Nanobody variants against Immunity protein 22

The nanobody covered a surface of Immunity protein 22, from Planctomycetia, made up of a strand, several short helical stretches and the loops beside them. This surface is rich in acidic side chains and also offers backbone groups for hydrogen bonding.

Target sequence: MREEGWVSLWLGTAPDADALNEYIGLSYDDNGELIASSFMLDFSLLYWDEDFREADHLETACQSVAEVLSGFSYDSRLIEQYQQQLGRTLPAEVNAVVLLYNYRHQPTAVPQTSGDVRLEFVGTAELY

Starting nanobody: QVQLVESGGALVQPGGSLRLSCAASGFISSIIGYRWYRQAPGKEREWVAGINVRLGTTSYEDSVEGRFTISRDDARNTVYLQMNSLKPEDTAVYYCAARAPYGPYVSVWYWGQGTQVTVSS

Here is the predicted structure of the unmutated complex.
């Protein structure tokens, strides 16, 4: 749900950057209407603002929260907030990162499995 | 594509200092962040430091914070790692990495070939 100053974070694995782009990517039909991405369907998202999304694919998987979040917009605040919530080290290695800005996700029980791209919602943070 | 070349690796005594350089070339206008990594013999590659290009903000791995400084020179398209108070456990090959867009939504990291740093009496 759109909420100014908030961010939502997903972490997980993808086989490559092309797969991650396809998983989170938005497309439009011939009438200009949005075709929901697999990411939107898997997490029941209604997020349409393409300008408030950042994502990375890492060739080498990592477990450091600071490493994962370094280089994104608001990275100092992101690292501070998510280290407080998750600790300094993730429970498993990840190579895919997706951030939705100005969006406060409220997770539901989603028993969905995805193909080669597997993301987990790991929490929200207030940036400002 | 982006190419990165590290330099400045050397043999230094414990307590010494060294500055590594990472020169970027190719499609450098797309670069939005840099990181330094290191890999000691028989160990996994580990992240050392990062810098955001637009904001200039920096971040560090706990064991190097206060001793190492990442910085960037826009005019030279070069990133530095100033390493002070060096310890034997800092011995490693140091790699530079640069973050750039890949497709419409995702960014990826490009890597250099590495430069050897050895801290030994």
């Amino acid at each position: 749900m759109r909420e100014e100053g908030w961010v939502s974070l997903w972490l997980g694995t993808a086989p490559d950057a092309d797969a991650l782009n396809e998983y989170i990517g938005l497309s439009y039909d011939d009438n200009g209407e949005l075709i929901a991405s697999s990411f939107m369907l898997d997490f029941s998202l209604l997020y349409w603002d393409e300008d408030f999304r950042e994502a990375d694919h890492l060739e080498t998987a990592c477990q450091s929260v600071a490493e994962v979040l370094s280089g994104f917009s608001y990275d100092s605040r992101l690292i501070e907030q998510y280290q407080q919530q998750l600790g300094r080290t993730l429970p498993a290695e990840v190579n895919a990162v997706v951030l939705l800005y100005n969006y406060r996700h409220q997770p539901t029980a989603v028993p969905q499995t995805s193909g080669d791209v597997r993301l987990e919602f790991v929490g929200t943070a207030e940036l400002y | 594509q982006v190419q990165l070349v590290e330099s400045g690796g050397a043999l230094v005594q414990p307590g010494g200092s060294l500055r590594l350089s990472c020169a970027a070339s190719g499609f450098i206008s797309s670069i939005i962040g840099y990181r330094w990594y290191r890999q000691a013999p028989g160990k996994e590659r580990e992240w050392v430091a990062g810098i955001n290009v637009r904001l200039g903000t920096t971040s560090y791995e706990d064991s190097v914070e206060g001793r190492f400084t990442i910085s960037r020179d826009d005019a030279r398209n070069t990133v530095y790692l100033q390493m002070n108070s060096l310890k034997p456990e800092d011995t490693a090959v140091y790699y530079c990495a640069a973050r750039a867009p890949y497709g419409p939504y995702v960014s990826v990291w490009y890597w250099g070939q590495g430069t050897q740093v050895t801290v030994s009496s």

The structures and binding effects described here were all computed, so however plausible they look, none was measured. Residues are numbered sequentially along each chain, not by an antibody scheme.

At the start, the binder's CDR3 lay across target residues A17 to L26 and the strand from R53 to L58. CDR1, CDR2 and part of the framework met the target mainly between A66 and D75. Each step made one change to the working design, meaning the best variant so far, and was ranked against it.

Step 1. S107N changed a CDR3 serine whose backbone paired with the backbone of target A55 and H57. Carrying it, the modelled complex appeared more stable than the starting one, and the change was kept. The asparagine preserved the pairing and added a hydrogen bond to the backbone of target A55, which may have secured the loop against the strand.

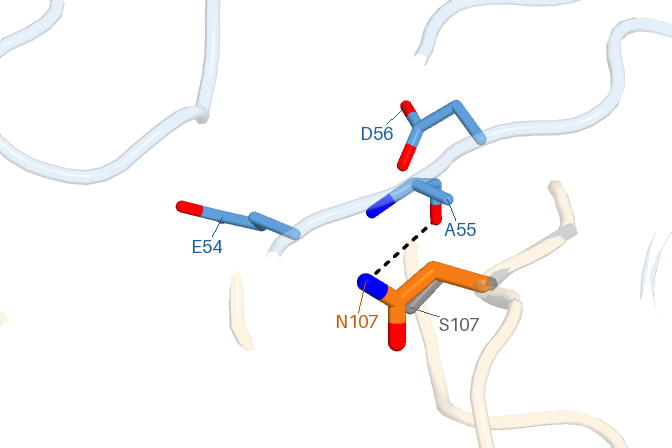
S107N beside target E54, A55 and D56, with the old side chain in gray, the new one in orange and target residues in blue. In every panel, a dashed line is a polar contact in that particular model; the text follows the consensus of the predictions, so the two can differ.

Step 2. Y102R replaced a CDR3 tyrosine that rested against target A17 and D18, hydrogen-bonded to D18 and bonded to N21 through its own backbone. In this variant, the binder's predicted hold was weaker, so the tyrosine stayed. Arginine formed a salt bridge with target D18 and kept the A17 and N21 contacts, but no longer packed against D18. The charge pair apparently did not make up for the ring's fit.

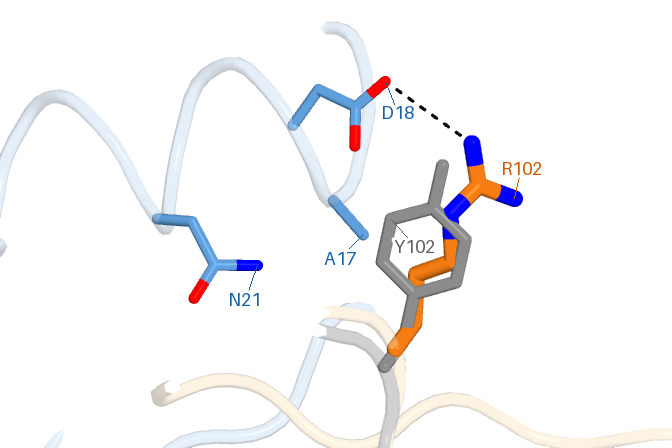
Y102R with target A17, D18 and N21.

Step 3. Y102V put a short, branched side chain in place of the same ring over target A17 and D18. Against the working design, it likely lost on binding and was dropped. Only the backbone bond to target N21 remained at this position, and binder W109 lost its packing with target L58. Valine was probably too short to reach across the helix.

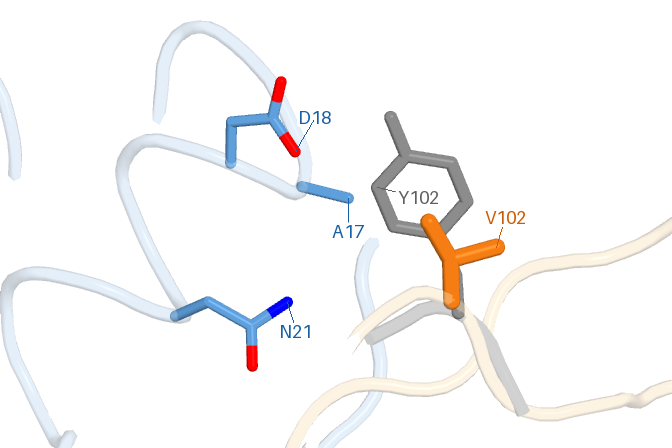
Y102V with target A17, D18 and N21.

Step 4. G33A added a methyl group to a CDR1 glycine that had no lasting contact with the target. In silico, affinity improved, and the change joined S107N in the working design. The alanine settled against target G71, while binder N52 gave up its packing there. The methyl plausibly filled a small gap next to a target residue that has no side chain of its own.

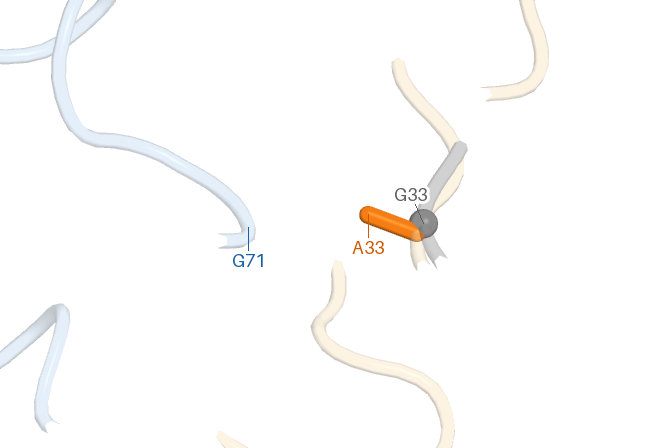
G33A with target G71.

Step 5. R99T changed a CDR3 arginine that formed salt bridges with target E54 and D56, lay against D56 and F72, and bonded to the backbone of G71. The prediction was a regression, and the arginine was retained. Threonine made no persistent contact, although binder N52 and W111 picked up new ones. Losing a long, positive side chain beside acidic residues may have been the cost in this particular background.

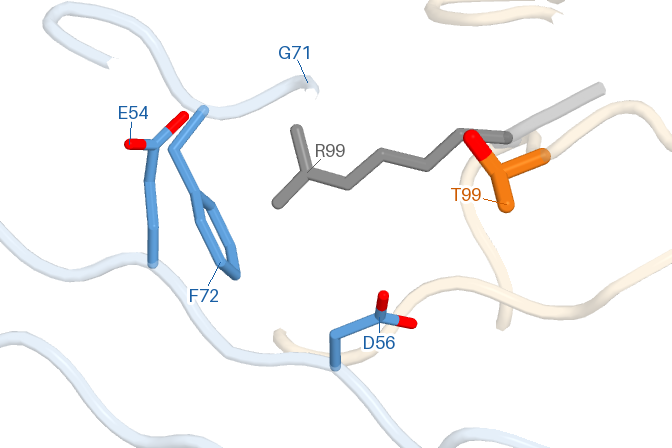
R99T with target E54, D56, G71 and F72.

Step 6. Y102K exchanged the tyrosine on target A17 and D18 for lysine. With this change, the computed complex appeared less stable than the working design, which stood. Lysine kept the contacts with target A17 and N21 but did not engage D18. Like arginine and valine, it failed to pack against that aspartate, suggesting that a flat ring suited this spot better than a positive charge.

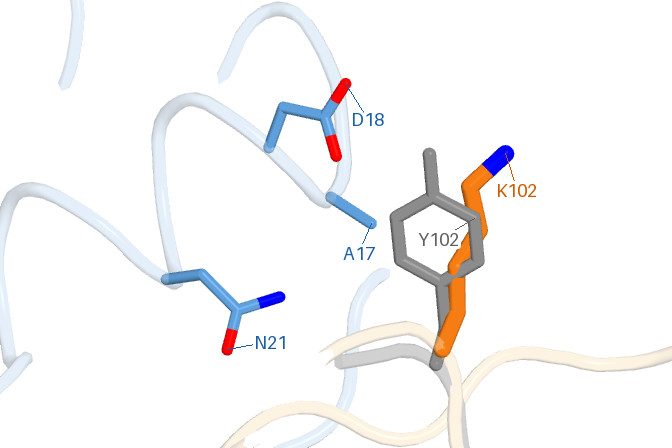
Y102K with target A17, D18 and N21.

Step 7. Y105N replaced a CDR3 tyrosine that covered target I24 and G25, bonded to the backbone of L26 and used its own backbone to bond to N21. The binder's predicted hold was essentially unchanged, and the change was not adopted. Asparagine let go of target G25 and L26 but gained hydrogen bonds and packing with N21 and R53. One set of contacts seems to have paid for the other.

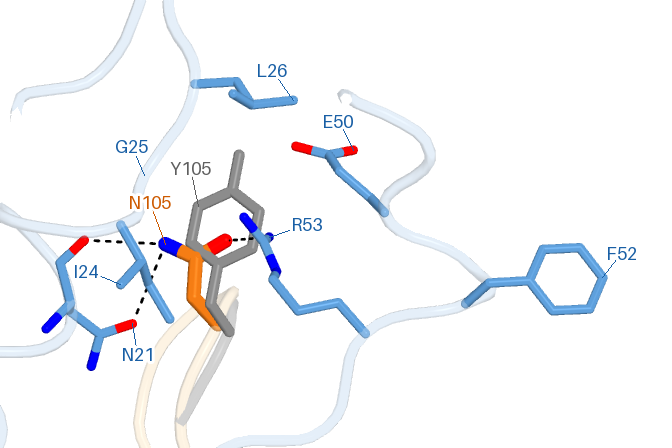
Y105N among target N21, I24, G25, L26, E50, F52 and R53.

Step 8. W109Y changed a CDR3 tryptophan that leaned on target L58 and hydrogen-bonded to D56. Against the working design, it likely won on binding, and it was carried forward with G33A/S107N. Tyrosine kept the target L58 contact without the D56 bond. Binder N52 traded its bond to the backbone of target G71 for bonding and packing with D75, and binder N107 lost its extra bond to target A55. The smaller ring may have let the loops settle better, but the contacts alone did not explain the gain.

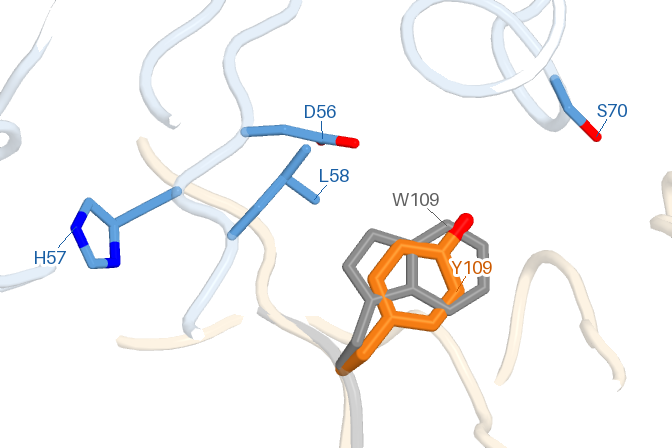
W109Y with target D56, H57, L58 and S70.

Step 9. R99S substituted serine for the arginine spanning target E54, D56, G71 and F72. In silico, affinity was on par with the working design, which kept its arginine. Serine only grazed target D56, while binder N52 regained its bond to the backbone of target G71. The salt bridges were therefore apparently dispensable here, so their loss is at best a partial explanation for R99T. The two steps also differed at binder position 109, and the contacts did not settle why they diverged.

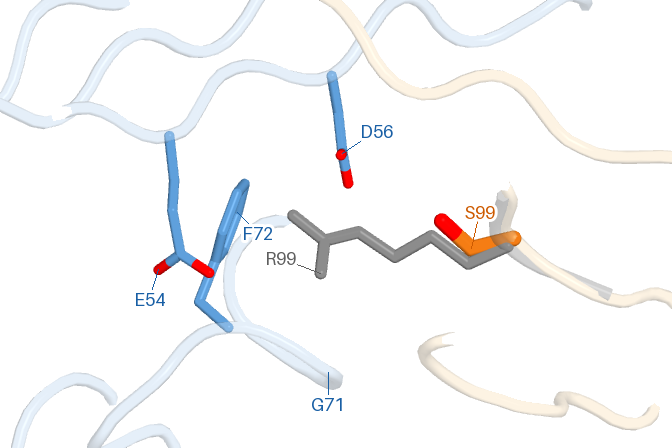
R99S with target E54, D56, G71 and F72.

Step 10. V53L lengthened a CDR2 side chain that had no regular partner on the target. The computed result was no real change, and valine stayed. Leucine found no partner either, which probably explains the tie despite added contacts from binder Y105 and N107.

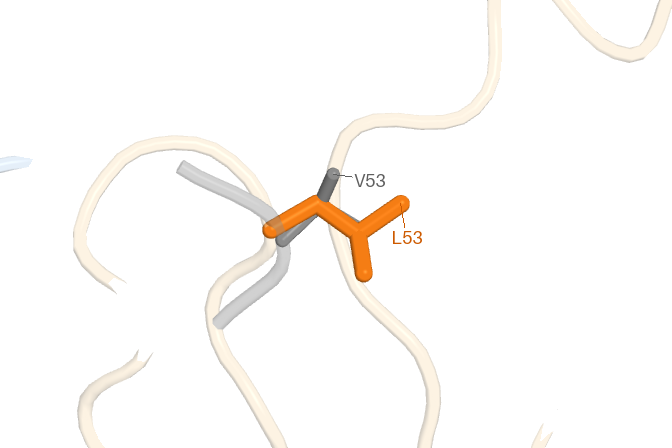
V53L, with no target residue near enough to be drawn.

Step 11. R35Y replaced a CDR1 arginine that lay along target E67, formed a salt bridge with it and bonded to the backbones of E67 and S70. Carrying tyrosine, the modelled complex appeared less stable, and the change was rejected. The ring sat against target S70 and kept a bond to its backbone, but this position lost all contact with E67. A neutral side chain was presumably a poorer partner for that glutamate.

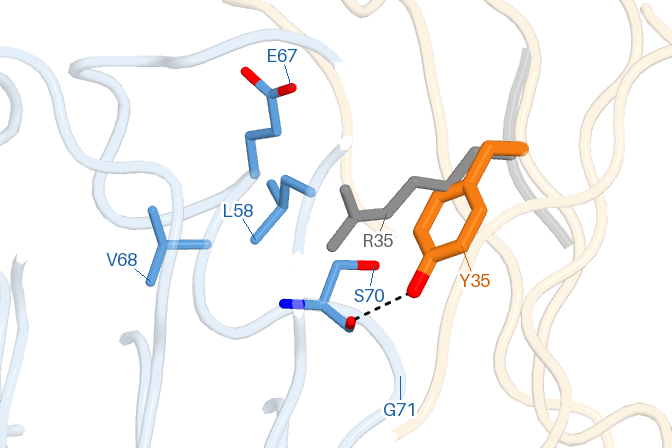
R35Y with target L58, E67, V68, S70 and G71.

Step 12. N52S shortened a CDR2 asparagine that bonded to the backbone of target F72 and both bonded and packed with D75. In this variant, the predicted hold was about the same, so asparagine remained. Serine merely brushed target G71 and D75, while binder W47 gained packing with target S70. The asparagine's bonds, which had shifted between variants, may have contributed little overall.

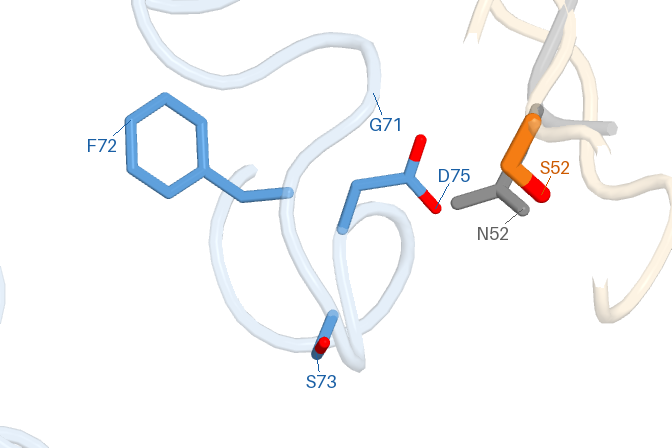
N52S with target G71, F72, S73 and D75.

Step 13. R35H put histidine in place of the arginine engaging target E67 and S70. Compared with the working design, it likely lost on binding and was set aside. Histidine touched target S70 but made neither the salt bridge nor the hydrogen bonds. It is shorter and mostly uncharged, so together with R35Y this pointed to a need for both reach and positive charge.

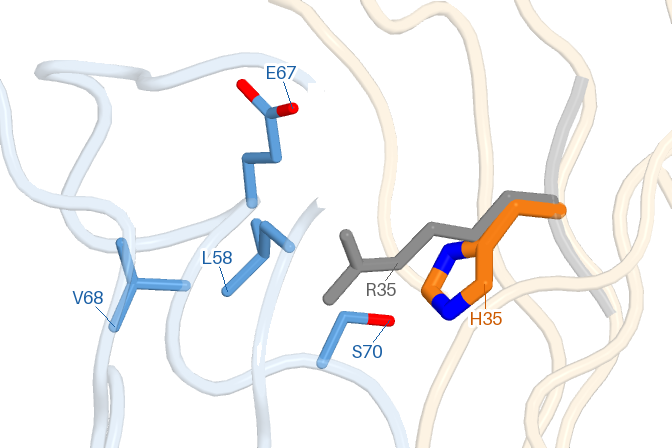
R35H with target L58, E67, V68 and S70.

Step 14. I32P changed a CDR1 isoleucine that only skimmed target G71. Computed affinity was level with the working design, which was left as it was. Proline had no sustained contact, and gains and losses elsewhere, including loss of the bond from binder Y37 to target E67, seemingly balanced out.

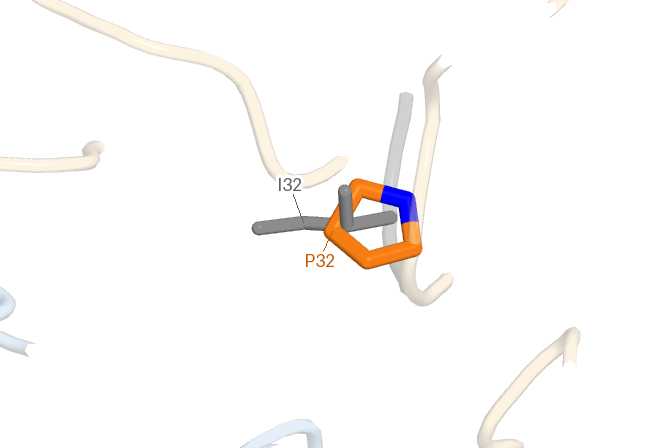
I32P, with no target residue close enough to show.

Step 15. A33L enlarged the CDR1 alanine that sat against target G71. The prediction was a large regression, and alanine was kept. Leucine still touched target G71, but binder R35 lost its packing with target E67, binder Y37 lost its bond to that glutamate, and binder W47 came off target A66. A gap that suited a methyl probably could not take leucine without displacing the neighbouring interface.

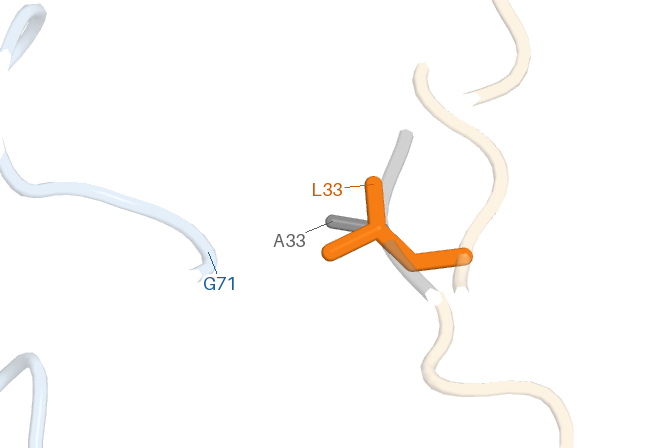
A33L with target G71.

Step 16. G103T gave a side chain to a CDR3 glycine in faint contact with target N21. With it, the modelled complex appeared about as stable as the working design, and glycine stayed. Threonine bonded and packed with target N21, but binder Y102 lost its contacts with target D18 and N21. The new contacts, helped by extra packing from binder Y105, may simply have offset that loss.

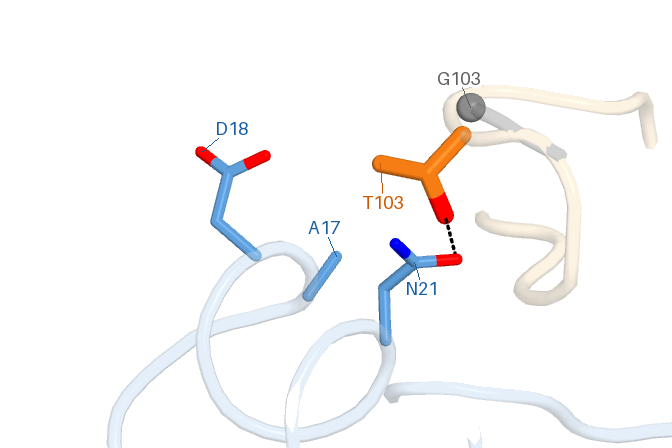
G103T with target A17, D18 and N21.

Step 17. G50L placed leucine at a CDR2 glycine that hardly reached target S70. In this variant, the binder's predicted hold was far weaker, and the change was discarded. Leucine pressed against target S70 and G71, while binder N52 lost its contacts with target F72 and D75. Since N52S had shed similar contacts without penalty, crowding against the target loop is the likelier cause.

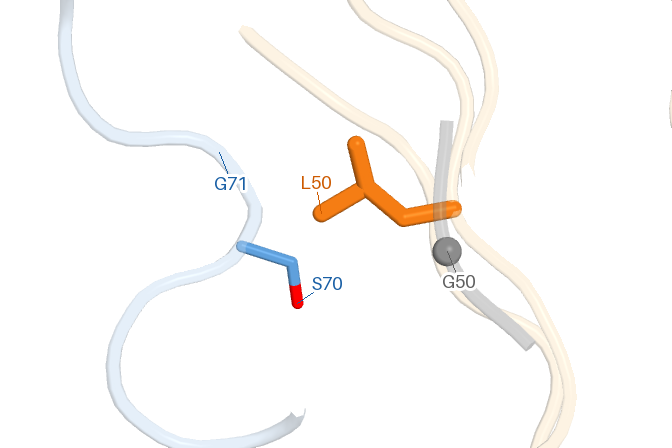
G50L with target S70 and G71.

The best design of the series was G33A/S107N/W109Y. Its predicted binding ranked far above that of the start, and its interface was modelled with confidence.

Final nanobody: QVQLVESGGALVQPGGSLRLSCAASGFISSIIAYRWYRQAPGKEREWVAGINVRLGTTSYEDSVEGRFTISRDDARNTVYLQMNSLKPEDTAVYYCAARAPYGPYVNVYYWGQGTQVTVSS

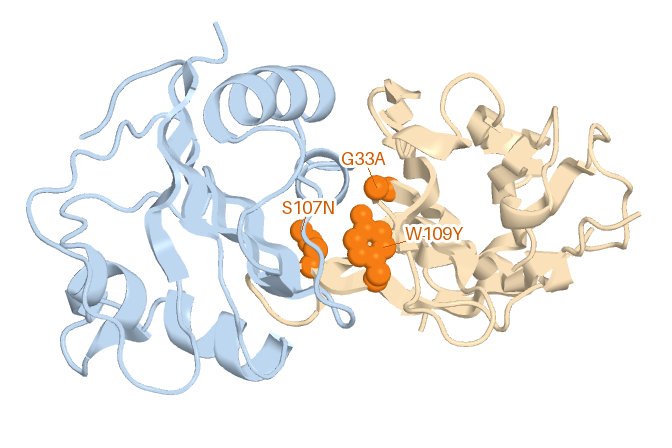
The whole final complex, with the target in pale blue, the binder in pale orange and the side chains that differ from the start as orange spheres.

For this target, the predictions favor a close, uncrowded fit around target E67, S70 and G71. That means arginine at binder position 35 to pair with the glutamate, alanine at 33 and glycine at 50. Bulk at 33 or 50 is the main thing to avoid, as leucine at either gave the largest predicted losses. Binder Y37, W47, T57, S59 and D62 also made contacts on this side, as did V106 in CDR3, but none was varied.

Along the target strand, the predictions favor asparagine at binder position 107, with its backbone pairing intact, and tyrosine over tryptophan at 109 beside target L58. Over target A17 and D18 they favor tyrosine at binder position 102, where neither a positive side chain nor valine did as well. Arginine is a reasonable choice at binder position 99, where serine tied and threonine fell behind, while positions 32, 52, 53, 103 and 105 each tolerated the one alternative tried. Acidic as this surface is, the predictions reward positive charge only in particular places, and elsewhere favor side chains sized to the space available.